# Substitutions in a minibinder against a SnoaL-like protein

The target, a SnoaL-like domain-containing protein from Actinomycetes: MTDIHAQDLAARYIALWIEPDVESRRRAIQELWVEGGTHILQPPQEIREIAAGLGFDSTTLQAHGHDELDVRVTRSYERFVAPGQFTFRARGNAVRLHDIVKFDWEMVPVGGGEAVGSGLEVLVLDENGRITADYMFPGI

The starting binder, 67 residues long: SEAEDSKLVKIVGDWVMYVLVFTGNPDLKFGISVLKKFLKDNSDYSEKNKQDVRDLIKTAQDALAAQ

This is the structural model for those sequences.
């Protein structure tokens, strides 16, 4: 554990994605991201190749600004957490380099057991420690 | 083969999940049209695989109706 401030940010970030209260999620988004902040993910290459074959021009998935971030987070909560079988946690490996924080996260069973999903998060911060861009790499 | 068909249907399902869950402004109408074309182009798939594609279409249609 080499950066307590980076680990605090990772914990606050993950807390957003498992928060059941709609208003609390919105406040957390406003506290974590700048007004024009983004969340961007790139699907695994196999999925990108199939999407291109089906006629999609872009395979990067994006949310721009707090309204779109709210949709993105709410959809994830409803899909993965609200049913009660799974939750998310940070892996405790957050580190900071200049204005970038990176960490791993896991999707895990609520009752315990091995992770069923994981990914890498890369957060770009402004001078006040708010997220300007968030890059999610699932399956890492 | 059935195994190859099932793998492709699963990958298409994963892509649908990415579009539905992982974007703040999904183009659901376009996504539905793509899935319907995929089903039509693969009418020789097993009934199980075709039903899986129909289930993906329904999921996307339900998401569209909820907007």
């Amino acid at each position: 554990m080499t950066d307590i401030h980076a680990q605090d940010l990772a914990a606050r970030y993950i807390a957003l994605w498992i928060e059941p209260d709609v208003e609390s999620r919105r406040r957390a988004i406003q506290e974590l991201w700048v007004e024009g902040g983004t969340h961007i993910l790139q699907p695994p290459q196999e999925i990108r190749e199939i999407a291109a074959g089906l006629g999609f021009d872009s395979t990067t998935l994006q949310a721009h600004g707090h309204d779109e971030l709210d949709v993105r987070v709410t959809r994830s909560y409803e899909r993965f957490v609200a049913p009660g079988q799974f939750t998310f946690r940070a892996r405790g490996n957050a580190v900071r380099l200049h204005d970038i924080v990176k960490f791993d996260w896991e999707m895990v069973p609520v009752g315990g057991g091995e992770a069923v999903g994981s990914g890498l998060e890369v957060l770009v911060l402004d001078e006040n420690g708010r997220i300007t861009a968030d890059y999610m790499f699932p399956g890492i | 083969s059935e195994a190859e068909d099932s793998k492709l249907v699963k990958i298409v399902g994963d892509w649908v999940m990415y579009v539905l869950v992982f974007t703040g402004n999904p183009d659901l109408k376009f996504g539905i049209s793509v899935l319907k074309k995929f089903l039509k182009d693969n009418s020789d798939y097993s009934e199980k695989n075709k039903q899986d594609v129909r289930d993906l279409i329904k999921t996307a249609q339900d998401a569209l109706a909820a907007q």

The site on the target has a hydrophobic stretch, including Leu41, Ile47, Ile50, Leu54, Phe56 and Leu61, bordered by charged residues such as Glu46, Glu68, Arg72, Arg75 and Arg79. The binder covers it with its first two helices and the loop between them.

All structures and binding outcomes here come from computation, and none has been measured. Each design applies binder substitutions to the running best, initially the starting binder.

## Design 1

Problem: Binder Ile11, in helix 1, lies against target Glu46, Ile47 and Ile50, and Phe30, in helix 2, against target Gly55 and Phe56. What does p.Ile11Glu/p.Phe30Tyr do?

Solution: Computed binding goes down, and no reliable pose emerges. Glutamate may be repelled by target Glu46, though either substitution could be responsible.

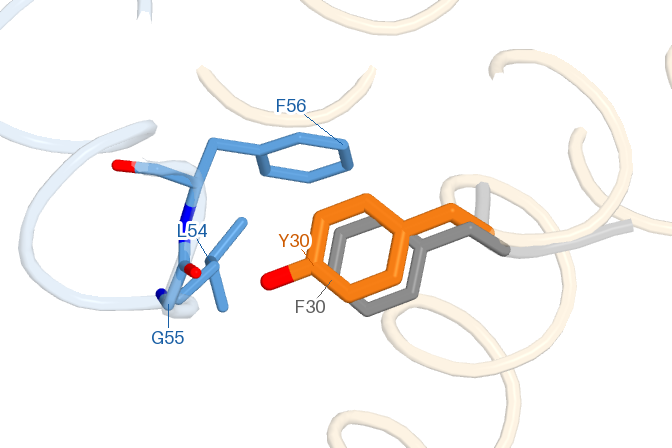
The substitution p.Phe30Tyr is laid onto the earlier pose, with the old side chain gray, the new one orange and target Leu54, Gly55 and Phe56 blue. Dashes in these pictures mark polar contacts in a single prediction; the discussion ignores those that don't recur across predictions.

## Design 2

Problem: Binder Val19, in helix 1, only grazes target Leu61. Does p.Val19Ser matter?

Solution: It is predicted to impair binding. The binder cannot be placed with confidence, suggesting that even this marginal contact needs a nonpolar side chain.

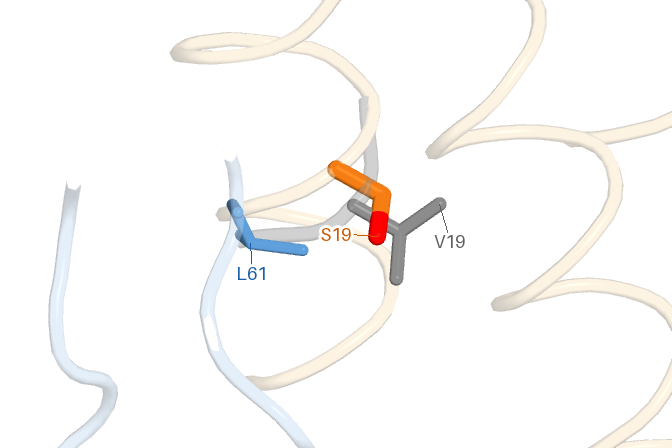
Here p.Val19Ser appears beside target Leu61.

## Design 3

Problem: Binder Trp15, in helix 1, covers target Ile47, Ala51 and Phe56, while loop residue Thr23 meets target Leu61. How does p.Trp15Val/p.Thr23Asp fare?

Solution: The pair is predicted to be harmless but is not kept. Val15 touches target Ile50, Ala51 and Phe56, and Asp23 makes a backbone hydrogen bond with target Arg75, perhaps offsetting the lost ring.

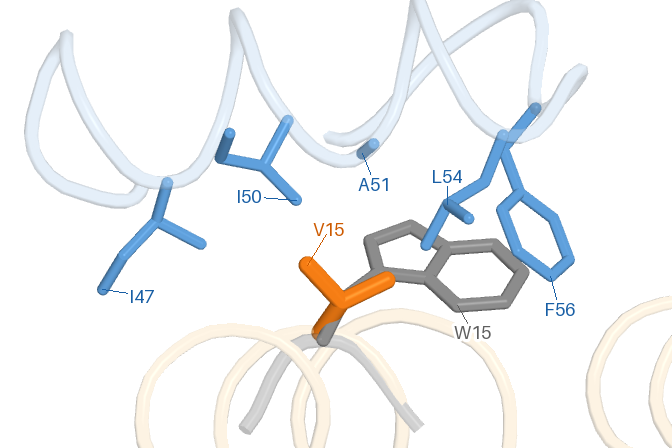
Target Ile47, Ile50, Ala51 and Phe56 are shown with p.Trp15Val.

## Design 4

Problem: Binder Leu20, in helix 1, hardly reaches target Arg75. What follows from p.Leu20Asp?

Solution: Computed binding holds about level, and the running best stays. Asp20 forms salt bridges with target Arg75 and Arg79, which may only repay the cost of stripping water from the charges.

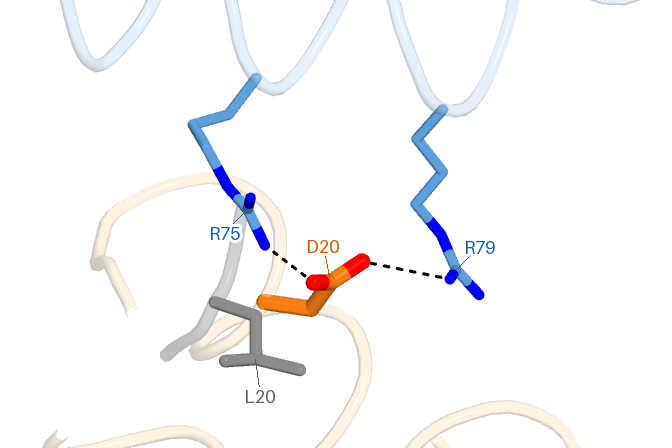
This view shows p.Leu20Asp with target Arg75 and Arg79.

## Design 5

Problem: In helix 1, binder Trp15 contacts target Ile47, Ala51 and Phe56, and Phe22 contacts target Leu41, Arg72 and Phe80. What about p.Trp15Ser/p.Phe22Gly?

Solution: The calculation disfavors it and gives no dependable pose. Removing both rings probably sacrifices too much nonpolar surface, and glycine may loosen the helix.

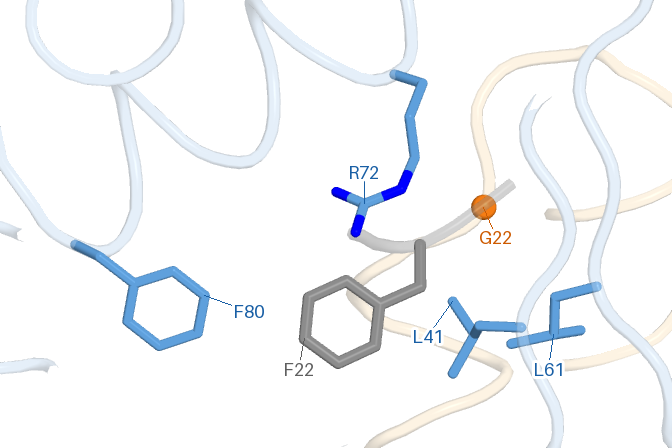
Laid onto the earlier pose, p.Phe22Gly appears with target Leu41, Leu61, Arg72 and Phe80.

## Design 6

Problem: Binder Tyr18, in helix 1, nestles among target Leu41, Pro43, Pro44, Ile47, Leu61 and Pro138, while Phe22 meets target Leu41, Arg72 and Phe80. What does p.Tyr18Ile/p.Phe22Glu bring?

Solution: This design is less likely to bind, by the model, and its placement is uncertain. Isoleucine may underfill the tyrosine's space, and glutamate would bring charge beside hydrophobic residues.

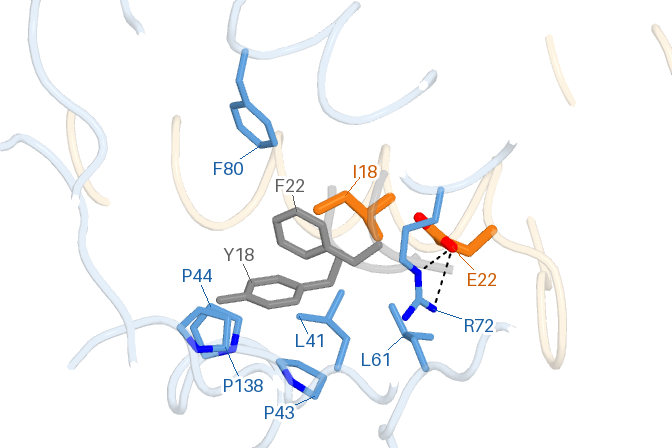
Target Leu41, Pro43, Arg72 and Phe80 are drawn around p.Tyr18Ile/p.Phe22Glu.

## Design 7

Problem: Binder Gly24, in the loop, brushes target Val71, and Val34, in helix 2, rests on target Leu54 and Phe56. How does p.Gly24Ile/p.Val34Ala compare?

Solution: Computed binding goes up sharply, making this the running best. Ile24 lies against target Glu68 and Val71, while Ala34 only skims target Leu54. The added loop packing is a plausible cause, but neither substitution is tested alone.

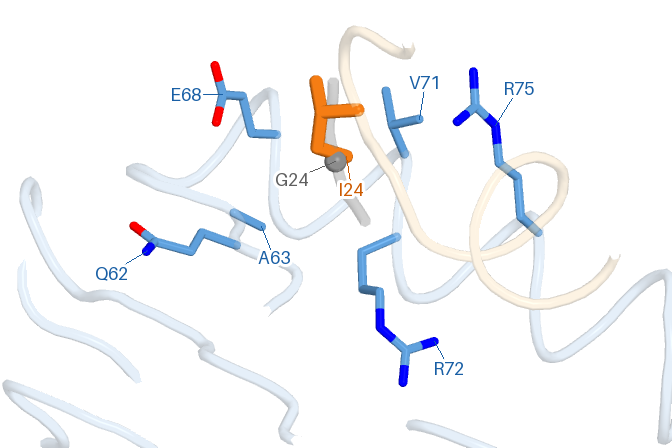
Here p.Gly24Ile is shown with target Ala63, Glu68 and Val71.

## Design 8

Problem: Binder Trp15 now touches target Pro43, Ile47, Ala51, Phe56, Thr59 and Leu61. What happens with p.Trp15Lys?

Solution: It is predicted to be very harmful, leaving no trustworthy pose. This largely nonpolar patch, which accepts valine in design 3, probably resists a buried charge.

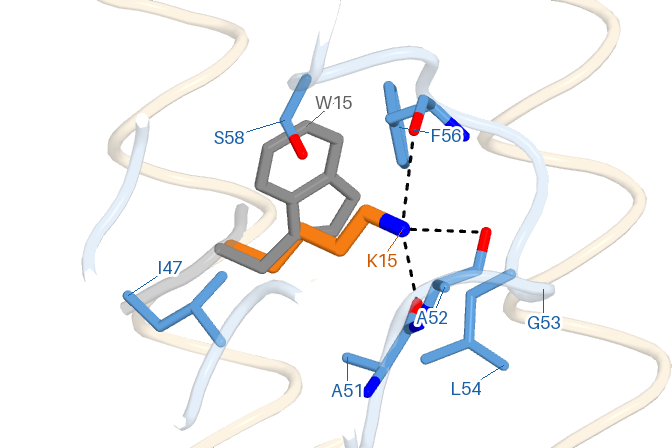
Target Ile47, Ala51, Leu54 and Phe56 accompany p.Trp15Lys.

## Design 9

Problem: Binder Ile24 meets target Glu68 and Val71, and Phe30 meets target Gly55 and Phe56. What is the effect of p.Ile24Phe/p.Phe30Tyr?

Solution: Computed binding goes down steeply. Phe24 shifts to target Leu61 and Gln62, and Tyr30 adds a hydrogen bond to the backbone of target Gly55. Losing the isoleucine's contacts may be costly, although Tyr30, also present in design 1, could contribute.

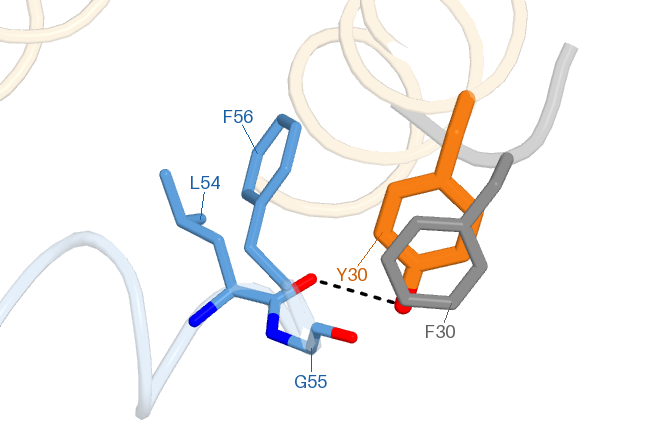
This view shows p.Phe30Tyr with target Leu54, Gly55 and Phe56.

## Design 10

Problem: Binder Tyr18 sits among target Leu41, Pro43, Ile47, Leu61 and Pro138, while Ala34 skims target Leu54. How does p.Tyr18Gln/p.Ala34Met do?

Solution: It is strongly disfavored by the calculation, with no clear bound arrangement. Polar glutamine probably cannot replace the ring's broad packing, though methionine may share the blame.

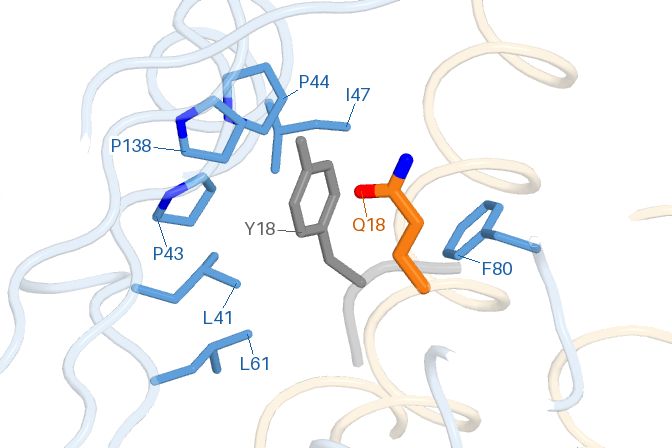
Target Leu41, Pro43, Leu61 and Pro138 are drawn around p.Tyr18Gln.

## Design 11

Problem: In helix 1, binder Leu8 contacts target Ile50, and Ile11 contacts target Glu46, Ile47 and Ile50. What comes of p.Leu8Arg/p.Ile11Leu?

Solution: The pair is predicted to improve binding greatly and is carried forward. Arg8 only grazes target Ile50, and Leu11 retains target Glu46 and Ile50. These contacts do not explain the gain; leucine's greater preference for helices might play a part.

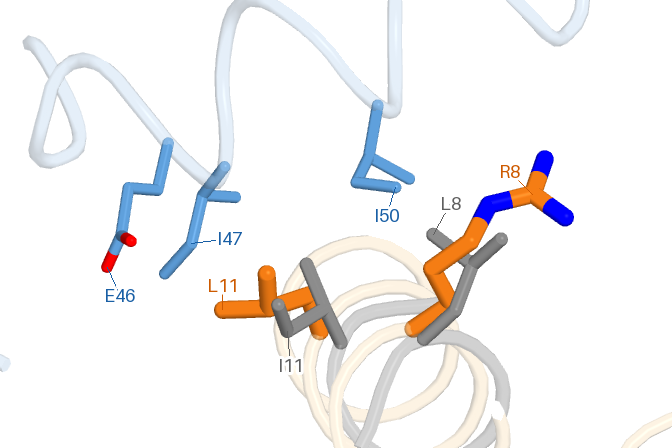
Here p.Leu8Arg/p.Ile11Leu appears with target Glu46, Ile47 and Ile50.

## Design 12

Problem: Binder Val12 and Asp14, in helix 1, touch target Ile50 and Ile47 respectively. What does p.Val12Trp/p.Asp14Ile change?

Solution: The design is far less likely to bind, by the model. Both contacts persist and Trp12 adds target Leu54, but binder Trp15 loses target Pro43, Thr59 and Leu61. The new bulk may displace it.

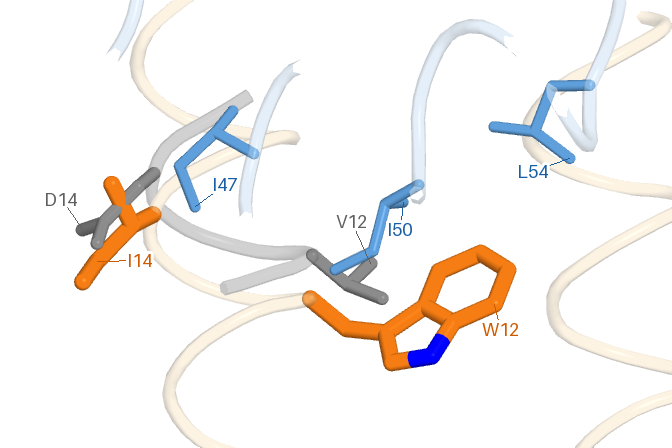
Target Ile47, Ile50 and Leu54 are shown with p.Val12Trp/p.Asp14Ile.

## Design 13

Problem: Binder Asp27, in the loop, has no consistent target contact. Does p.Asp27Ser make a difference?

Solution: Computed binding is essentially unchanged, so aspartate stays. Ser27 just brushes target Phe56, probably too lightly to matter.

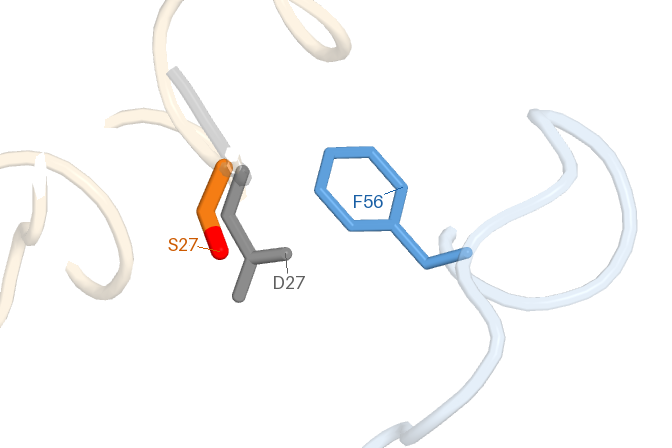
Here p.Asp27Ser appears beside target Phe56.

## Design 14

Problem: Binder Val19 now rests against target Phe56. How does p.Val19Ile fare?

Solution: It is predicted to be helpful and joins the running best. Ile19 keeps that contact, while binder Val21 gains target Arg79 and binder Phe22 regains a backbone hydrogen bond with target Arg72. A fuller nonpolar side chain may seat the helix better, consistent with the loss predicted for serine.

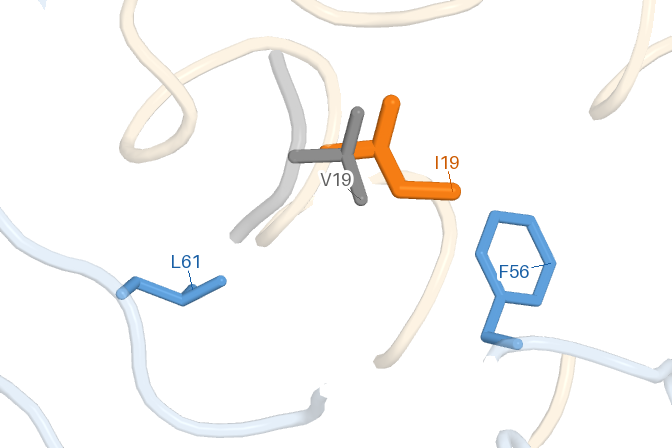
Target Phe56 and Leu61 accompany p.Val19Ile.

## Design 15

Problem: Binder Thr23 makes a backbone hydrogen bond with target Arg75. What about p.Thr23Met?

Solution: It is predicted to be harmless and is not adopted. Met23 keeps the bond and adds packing against target Phe56 and Leu61. With aspartate also accepted in design 3, side-chain identity seems secondary here.

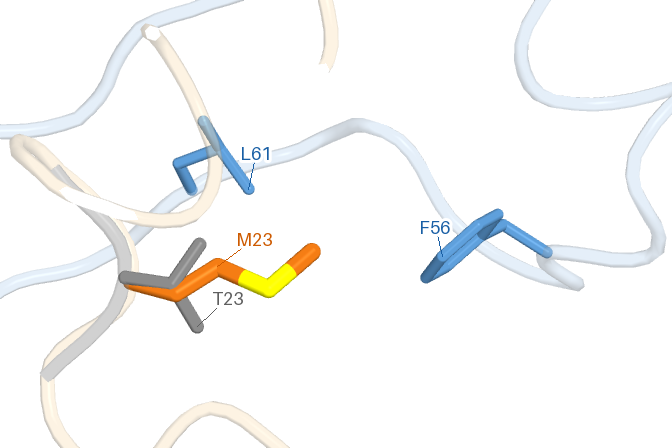
This view shows p.Thr23Met with target Phe56 and Leu61.

## Design 16

Problem: Binder Val12 touches target Ile50, and Ile24 touches target Ala63, Glu68 and Val71. What results from p.Val12Leu/p.Ile24Arg?

Solution: Computed binding goes down. Leu12 adds target Leu54, while Arg24 forms a salt bridge with target Glu68 but leaves Ala63 and Val71. The charge pair may not replace that packing, or binder position 12 may again resist enlargement.

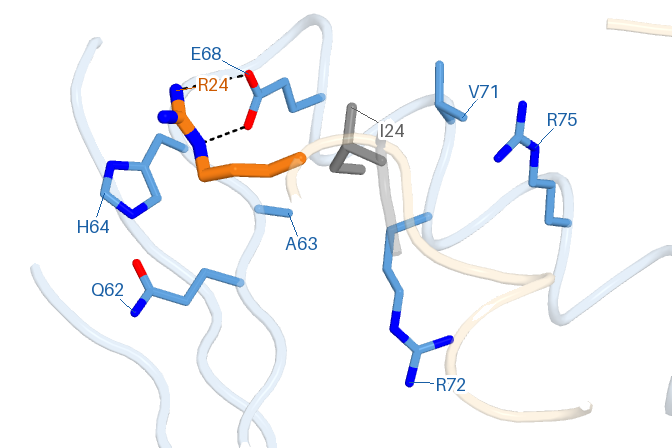
Target Gln62, His64, Glu68 and Val71 are drawn around p.Ile24Arg.

## Design 17

Problem: In helix 1, binder Trp15 covers target Ile47, Ala51, Phe56, Thr59 and Leu61, and Met17 meets target Phe80. What does p.Trp15Phe/p.Met17Gly do?

Solution: It is predicted to impair binding severely. Phe15 keeps most of the tryptophan's partners, but Gly17 and binder Phe22 both lose target Phe80. That loss, a more flexible helix or the smaller ring could be responsible.

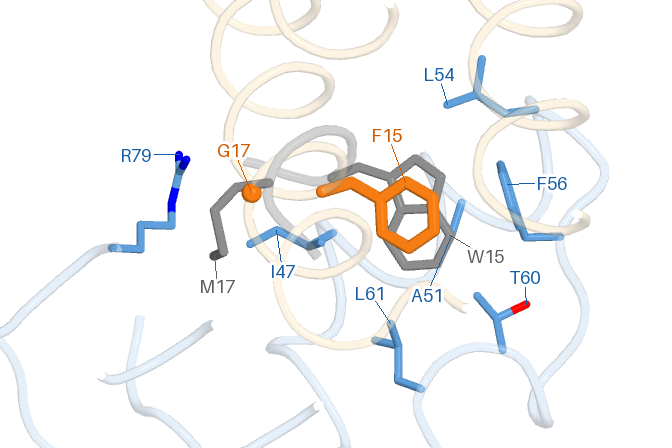
Here p.Trp15Phe/p.Met17Gly appears with target Ile47, Ala51, Phe56 and Arg79.

## What this target wants from a binder

The best design overall, design 14, carries p.Leu8Arg/p.Ile11Leu/p.Val19Ile/p.Gly24Ile/p.Val34Ala and is predicted to bind far better than the start.

Its sequence: SEAEDSKRVKLVGDWVMYILVFTINPDLKFGISALKKFLKDNSDYSEKNKQDVRDLIKTAQDALAAQ

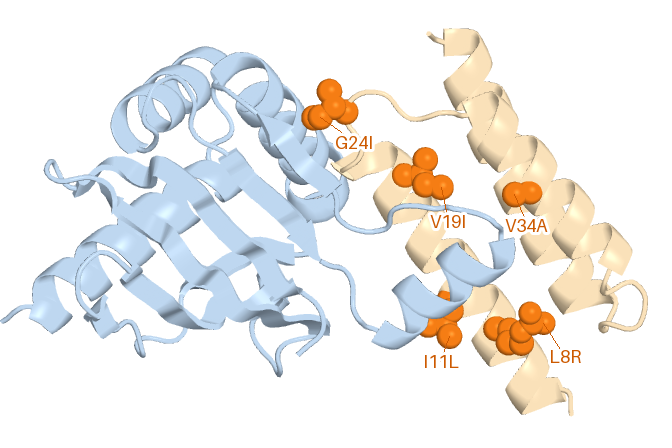
The final complex shows the target in pale blue and the binder in pale orange, with side chains that differ from the start as orange spheres.

The predictions favor a hydrophobic face on binder helix 1. Its aromatic residues carry much of the interface: Trp15 on target Ile47, Ala51 and Phe56, Tyr18 among target Leu41, Pro43 and Pro138, and Phe22 against target Arg72 and Phe80. Binder Phe30 and Phe38 add cover from helix 2, over target Phe56 and Leu54.

Around this core, the predictions favor medium-sized aliphatic side chains on the binder: Leu11 (tested with Arg8) against target Ile50, Ile19 against target Phe56, and Ile24 (tested with Ala34) against target Val71. Binder positions 20, 23 and 27 tolerate the replacements tried.

The calculation disfavors lysine at binder position 15 and serine at 19. On the weaker evidence of paired substitutions, it also argues against glutamate at 11, larger residues at 12, glycine at 17, losing the rings at 18 and 22, phenylalanine or arginine at 24, and tyrosine at 30. Neither design with an added salt bridge raises computed binding, so the predictions favor well-fitted nonpolar packing over extra charge pairs.